A methionine on a helix of the target, a flavodoxin-like domain-containing protein from Spirochaetaceae, lies amid a site that spans two helices, a loop and a short stretch of strand. Here we follow a 72-residue minibinder against that site as a script mutates it, always working from the best design so far. Every structure and every effect of a mutation is computed, and none is measured.

Target sequence: MRICIAYSSTKNKKIEDYARSLAKGIEDKNSAVIDLINIDKESDKRLTGYNYIIIGSSKSSFFGSKVDKPILHFLKNCGFITGKHTFVYTTSGFGSHKYLASFMKAVESEGVLLKNSATISSNDEARVIGSKLHIK

Starting binder sequence: MKTKLDSYDPETKKGKITVEVGGKEFTADFELDDFTNSTVTEIDDPENEQEIYVFLFFKDNKLDFVYISVQR

Predicted starting complex, target first:
Amino acid sequence: MRICIAYSSTKNKKIEDYARSLAKGIEDKNSAVIDLINIDKESDKRLTGYNYIIIGSSKSSFFGSKVDKPILHFLKNCGFITGKHTFVYTTSGFGSHKYLASFMKAVESEGVLLKNSATISSNDEARVIGSKLHIK
Amino acid sequence: MKTKLDSYDPETKKGKITVEVGGKEFTADFELDDFTNSTVTEIDDPENEQEIYVFLFFKDNKLDFVYISVQR
């Protein structure tokens, strides 16, 4: 089982900490190869080889729910992801539920199968979420 | 798509939700995750050869947002 956690940390660096904690939680309960991908540094990375996709980003403004163009560009250019089981997360905060819904819609528009989603408030929470994920 | 929170018990974090998809109503039980106050519940719709995933996000013991994913 090959899993990627792709994240954009430009707007909130906690998203990267949560990616690492999610990975630890998944490893607590599963035998899997987990690759962490910083979308901001590896914008041309291909996700075709992964069996399960986890993707995270944070809202770019206090009042908006718009997903940033670099993230949308990555989603359109990351290779074949149609039909892949996918978990979408964001950092908790004001308006994070509305942002998460917009982000989920953007990710789902690329043809993935959304299996889980969360707002994450701490590293401990991220590790627990990772340990409870049903990876198939 | 329209949703109706039929019940929610904040002590057990369990409830029942009704959603409208394609003109049909579907009802499902759910239990929130203690840490996130959110969950996803899956509804099978074999008549249309699809599964309906209902993502629920609570804030202050109230349903704040619902995302519906219809998967074939």
């Amino acid at each position: 089982m090959r899993i990627c956690i792709a994240y954009s940390s430009t707007k909130n660096k906690k998203i990267e900490d949560y990616a690492r904690s999610l990975a630890k939680g998944i490893e607590d309960k599963n035998s899997a190869v987990i690759d962490l991908i910083n979308i901001d540094k590896e914008s041309d990375k291909r996700l075709t080889g992964y069996n399960y996709i986890i993707i995270g980003s944070s809202k770019s403004s206090f009042f908006g729910s718009k997903v940033d163009k670099p993230i949308l560009h990555f989603l359109k250019n990351c290779g074949f992801i149609t039909g892949k089981h996918t978990f979408v997360y964001t950092t908790s905060g004001f308006g994070s539920h509305k942002y998460l819904a917009s982000f989920m819609k953007a990710v789902e528009s690329e043809g993935v199968l959304l299996k889980n989603s969360a707002t994450i408030s701490s590293n401990d929470e991220a590790r627990v979420i990772g340990s409870k994920l049903h990876i198939k | 798509m329209k949703t109706k929170l039929d019940s929610y018990d904040p002590e057990t974090k369990k409830g029942k939700i009704t959603v409208e998809v394609g003109g049909k109503e579907f009802t499902a039980d759910f239990e929130l995750d203690d840490f996130t106050n959110s969950t996803v519940t899956e509804i099978d719709d074999p008549e249309n050869e699809q599964e309906i995933y209902v993502f629920l996000f609570f804030k202050d013991n109230k349903l704040d947002f619902v995302y519906i994913s219809v998967q074939r």

The methionine is M104, and two aromatic binder residues lie against it. F55, on strand 5, also covers the target from L114 to S117, while Y67, on strand 6, joins binder S69 in hydrogen bonding to target E108. On one side, binder F57, D64 and F65 meet the helix around target H97 and A101. On the other, binder Y53 and Q71 meet the target's L113 to K115 loop. A binder loop carrying D33, F35 and T36 reaches the second helix, where D33 forms a salt bridge with target K132.

The first mutation is F35->Y, and the binder's predicted hold on the target becomes far looser. In the starting design this loop phenylalanine rests against target E125 and V128. With tyrosine, the binder cannot be placed reliably, so there are no new contacts to inspect. Tyrosine adds only a hydroxyl, which suggests that this spot is particular about the shape and nonpolar character of its ring.

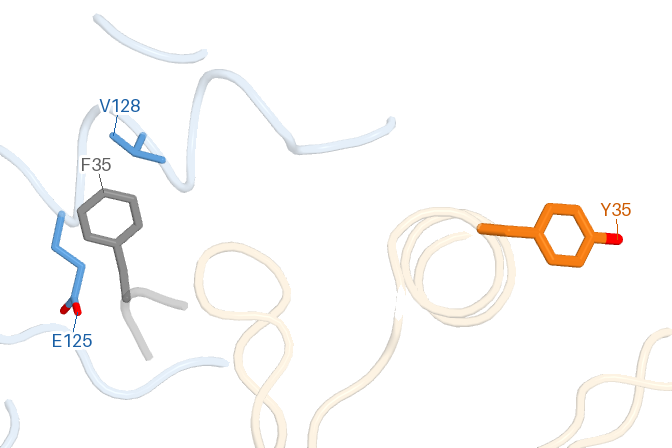
F35->Y overlaid on the earlier pose, with the old side chain in gray, the new one in orange and target E125 and V128 in blue. The close-ups each come from a single predicted structure, whose polar contacts are dashed; the text goes by what most predictions agree on, which may be fewer bonds.

Predicted binding strength for the V40->I/Q71->Y mutant is far lower than for the best design so far. Binder V40, on strand 4, only grazes target K115 and N116, whereas Q71 lies against target L113 and hydrogen bonds to the backbone of L114. The mutant has no dependable binding arrangement. Both replacements add bulk and might crowd this stretch of the target, but their effects cannot be separated.

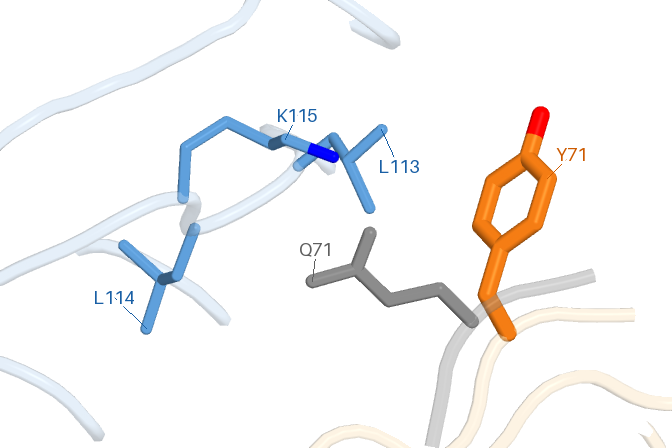
Q71->Y beside target L113, L114 and K115.

F65->L, set against the best design so far, is predicted to bind more strongly. The phenylalanine on strand 6 touches target A101, and the leucine keeps that contact while also reaching H97, one helical turn away. A smaller, branched side chain probably settles against this helix more easily than a flat ring. L65 is carried forward.

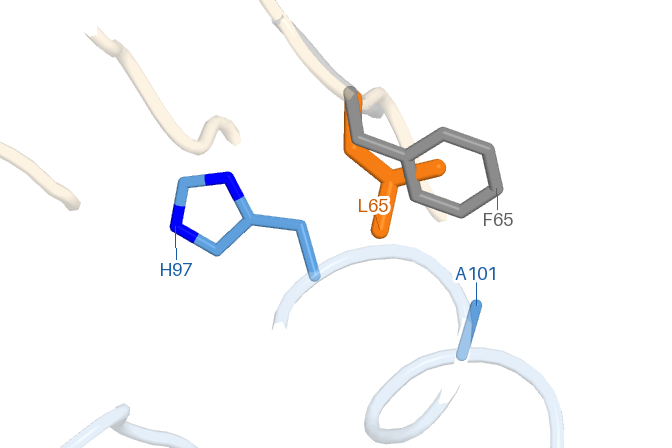
F65->L beside target H97 and A101.

With V40->E/F57->I, the modelled hold is much looser. Binder V40 brushes target K115, and F57, on strand 5, sits against target H97 and L100. After the change, no trustworthy complex emerges. Isoleucine may lack the reach of the ring, or the glutamate may put a charge where it is poorly accommodated, despite the nearby lysine. Either mutation could be responsible.

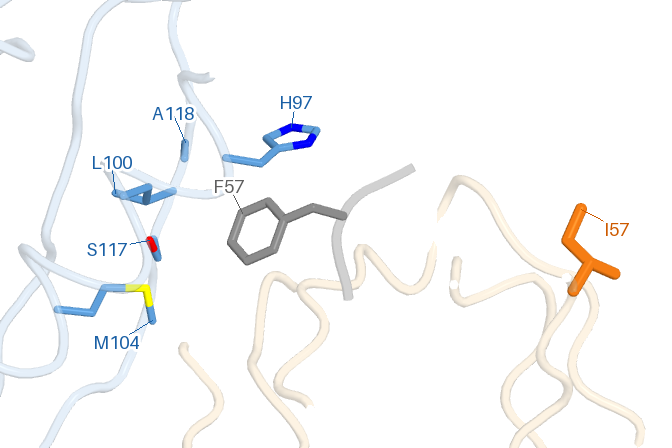
F57->I on the earlier pose, with target H97, L100, M104 and S117.

Binding for the F55->H/F58->T mutant is computed to be weaker than for the best design so far. Both positions are on strand 5. F55 contacts target M104, L114, K115, N116 and S117, whereas histidine loses K115 and trades packing against S117 for a hydrogen bond. Position 58 merely skims target H97 before and after. The smaller, more polar ring at 55 is the likelier cause, though it is not tested alone. A new hydrogen bond need not repay lost packing, since its partners must first give up water.

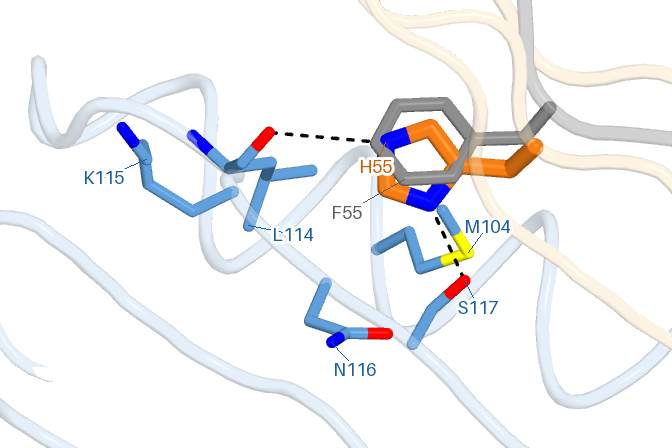
F55->H among target M104, L114, K115, N116 and S117.

F35->T compares with the best design so far as far weaker in prediction. The ring's contact with target E125 and V128 gives way to an uncertain placement of the whole binder. Threonine is small and polar, and probably cannot cover the valine and the carbon stem of the glutamate. Together with the tyrosine result, this suggests that both size and polarity matter here.

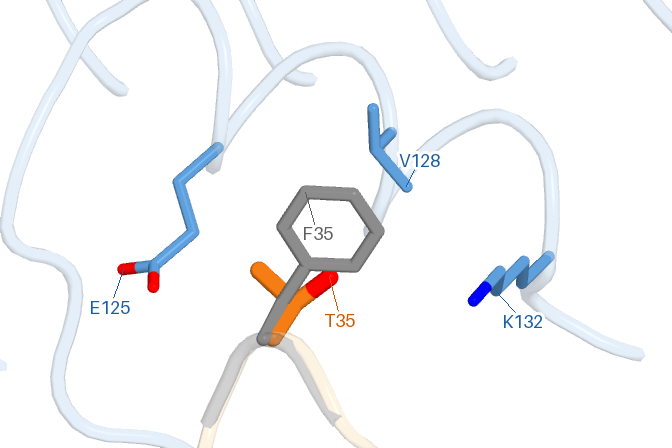
F35->T on the earlier pose, near target E125, V128 and K132.

The next change is K59->N, and its expected effect is a much looser hold. This strand 5 lysine has only a glancing contact with target H97, yet the mutant finds no reliable position on the target. The contacts do not explain the loss. Asparagine is generally a poor strand former, so an effect on the binder's own sheet is one possibility.

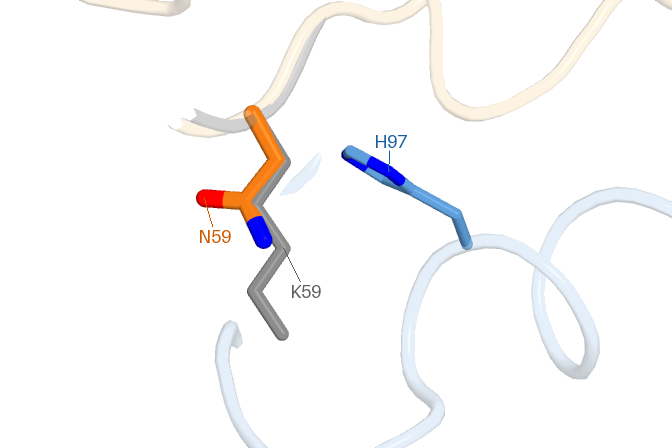
K59->N on the earlier pose, near target H97.

Predicted binding strength for the Q71->N mutant seems about level with the best design so far. In that design's model, Q71 touches target L113 without the backbone hydrogen bond seen at the start. Asparagine, one carbon shorter, keeps the same contact, which may be why little changes. The mutation is not kept.

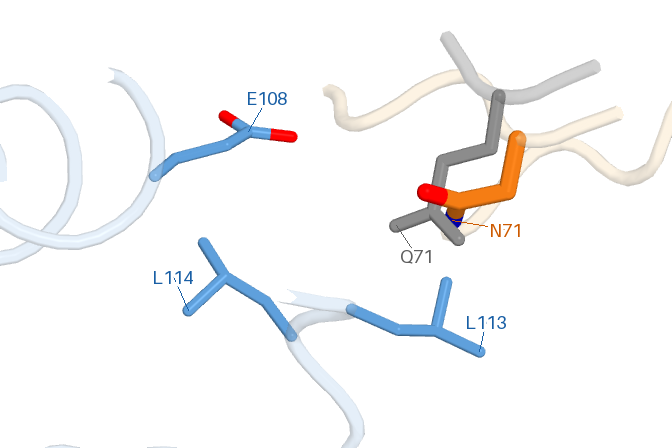
Q71->N with target E108, L113 and L114.

L65->F/Q71->N, against the best design so far, is modelled as far weaker. Binder N71 still touches target L113, but the restored phenylalanine at 65 keeps only target A101 and loses H97. Because Q71->N alone is roughly neutral, the comparison points to position 65, although the two mutations may compound each other. The leucine stays.

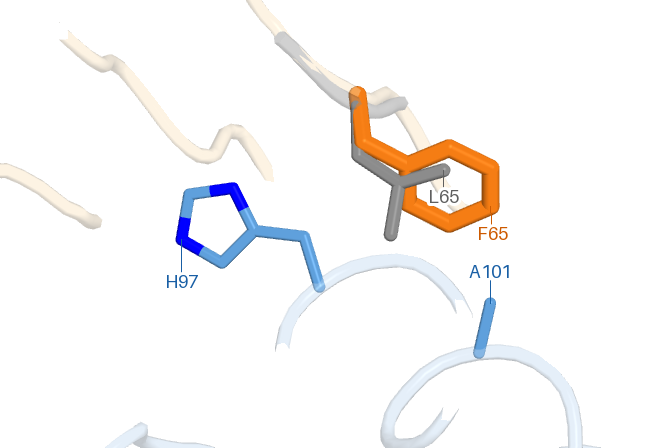
L65->F beside target H97 and A101.

Making Y53->F/D64->N loosens the predicted hold greatly. Binder Y53, on strand 5, hydrogen bonds to target K115, and D64, on strand 6, both touches and hydrogen bonds to target H97. The mutant's placement is too uncertain to read. Phenylalanine removes a hydroxyl and asparagine removes a negative charge, so either polar link, or both, may be needed.

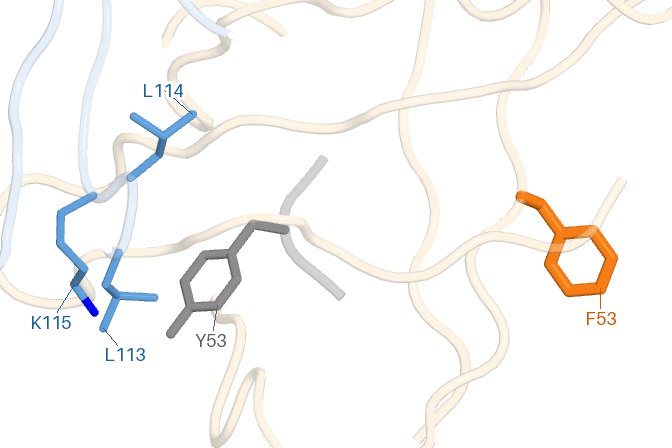
Y53->F on the earlier pose, with target L113, L114 and K115.

Computed binding strength for the L65->R mutant falls far below that of the best design so far. Leucine nestles against target H97 and A101, while arginine yields no credible complex. A long, charged side chain is probably a poor match for the small nonpolar surface around an alanine. Like the phenylalanine comparison, this argues for a compact hydrophobic residue.

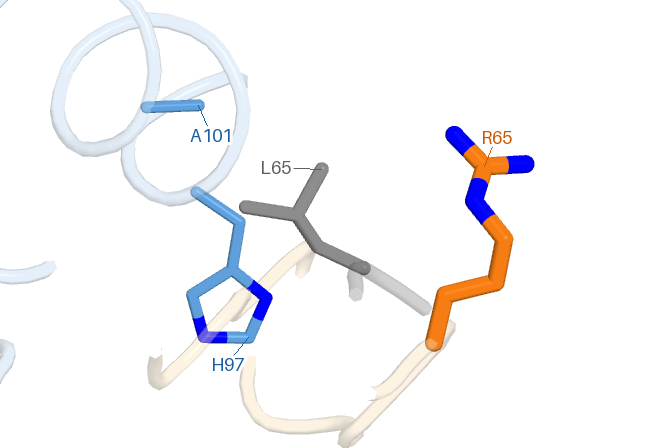
L65->R on the earlier pose, beside target H97 and A101.

F35->S/F57->M, compared with the best design so far, is predicted to be much weaker. It removes a ring from each target helix, one from E125 and V128 and the other from H97 and L100, and leaves the binding arrangement unresolved. Since threonine alone at 35 causes a large loss, serine could plausibly account for this one. We therefore learn little about methionine at 57.

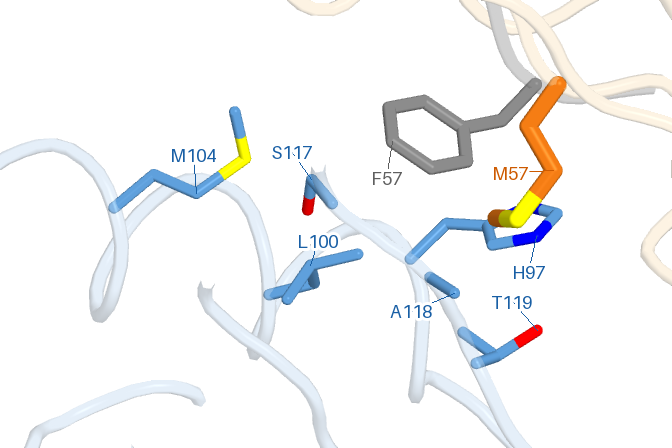
F57->M on the earlier pose, with target H97, L100, M104 and S117.

With K16->T/E42->K, the predicted hold becomes tighter. Neither binder position, 16 on strand 2 or 42 on strand 4, makes a lasting contact with the target before or after. Elsewhere, however, binder Q71 gains a hydrogen bond to target K115. The benefit is presumably indirect: threonine suits strands, and the pair also shifts the binder's surface charge. Neither mutation can be credited alone, and both are carried forward with L65.

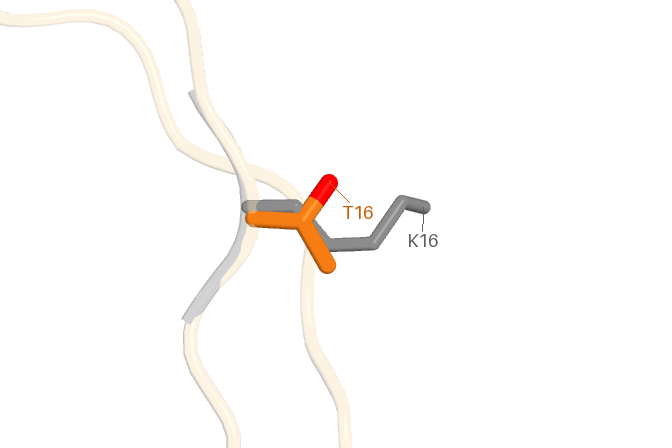
K16->T, with no target residue close enough to be drawn.

Binding for the Y67->F mutant is expected to be far weaker than for the best design so far. The tyrosine lies across target A101, M104, K105 and L114 and hydrogen bonds to E108. Phenylalanine keeps the ring, yet the binder no longer has a well-defined position. As only the hydroxyl is removed, its bond to the glutamate is probably an important anchor.

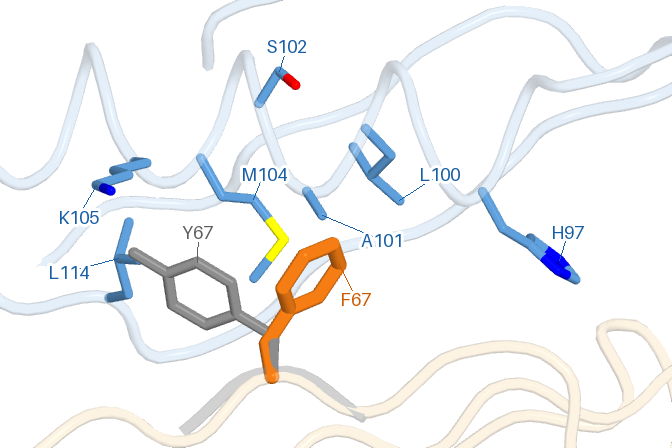
Y67->F on the earlier pose, among target A101, M104, K105 and L114.

Y67->Q versus the best design so far comes out far weaker in prediction. Glutamine could in principle donate a hydrogen bond to target E108, but it lacks the broad, rigid face that covers M104 and its neighbors, and no convincing complex forms. The two mutants at 67 together suggest that ring and hydroxyl are both needed.

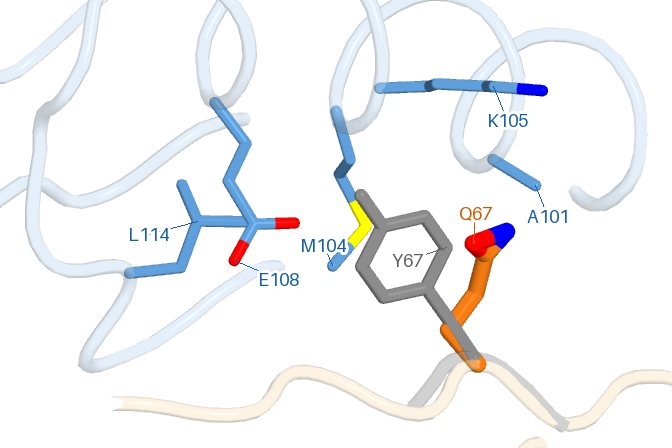
Y67->Q on the earlier pose, among target A101, M104, K105, E108 and L114.

The change F35->I/T39->V makes the modelled hold much looser. Isoleucine still touches target E125 but misses V128, while binder position 39, on strand 4, has no persistent target contact in either form. Farther away, binder D64 loses its packing against target H97, and Q71 loses its hydrogen bond to target K115. Hydrophobicity without the ring's reach may be insufficient at 35, though a contribution from T39->V cannot be excluded.

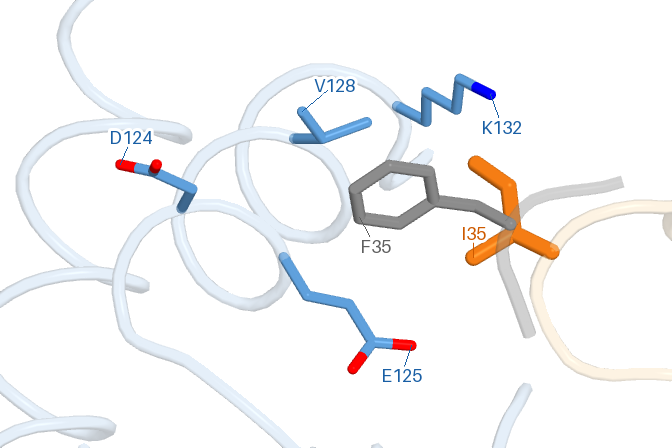
F35->I near target D124, E125, V128 and K132.

Predicted binding strength for the T3->S/E31->T mutant is far lower than for the best design so far. Binder T3, on strand 1, and E31, on strand 3, make no consistent contact with the target, yet the mutant cannot be positioned with confidence. The contacts offer no explanation.

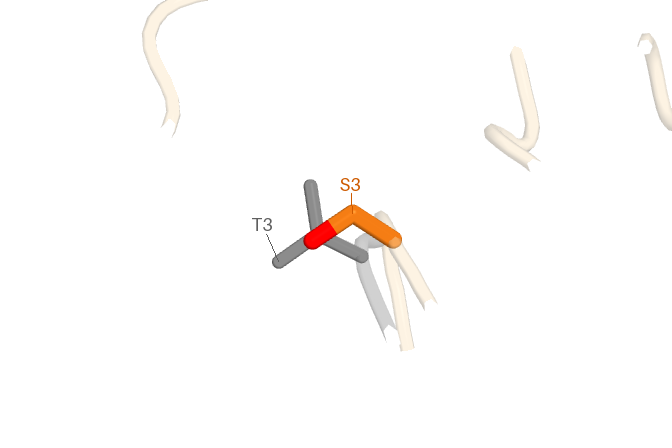
T3->S, with no target residue within drawing distance.

The best design overall carries K16->T/E42->K/F65->L. It is predicted to bind far better than the starting design, and its interface is modelled with confidence.

Final binder sequence: MKTKLDSYDPETKKGTITVEVGGKEFTADFELDDFTNSTVTKIDDPENEQEIYVFLFFKDNKLDLVYISVQR

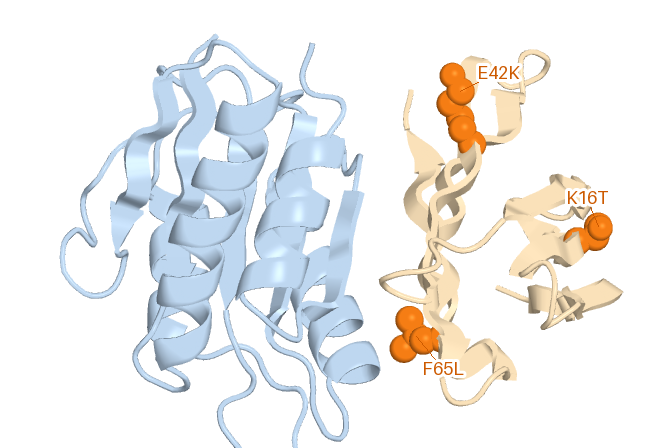
The final complex, with the target in pale blue, the binder in pale orange and the side chains that differ from the start as orange spheres.

For this target, the predictions favor aromatic coverage around M104, bordered by polar links. The binder does best with tyrosine at 67, offering a ring to target M104 and a hydroxyl to E108, and phenylalanine at 35, spanning target E125 and V128. At 65, compact leucine suits target H97 and A101 better than phenylalanine or arginine. Binder F55 and F57, and the hydrogen bonding Y53 and D64, are also worth keeping, though their evidence comes only from paired mutations. Binder D33, T36 and S69 contact the target but remain untested.

Binder position 71 accepts either amide in the one direct comparison, and its glutamine ends up hydrogen bonding to target K115 and the backbone of L114. Away from the interface, the predictions favor the binder's T16 and K42 as a pair, along with retaining K59. They argue against shrinking the interface rings at 35, 55, 57 and 67, adding polarity at 35 or charge at 65, and assuming that a residue with little target contact is free to change.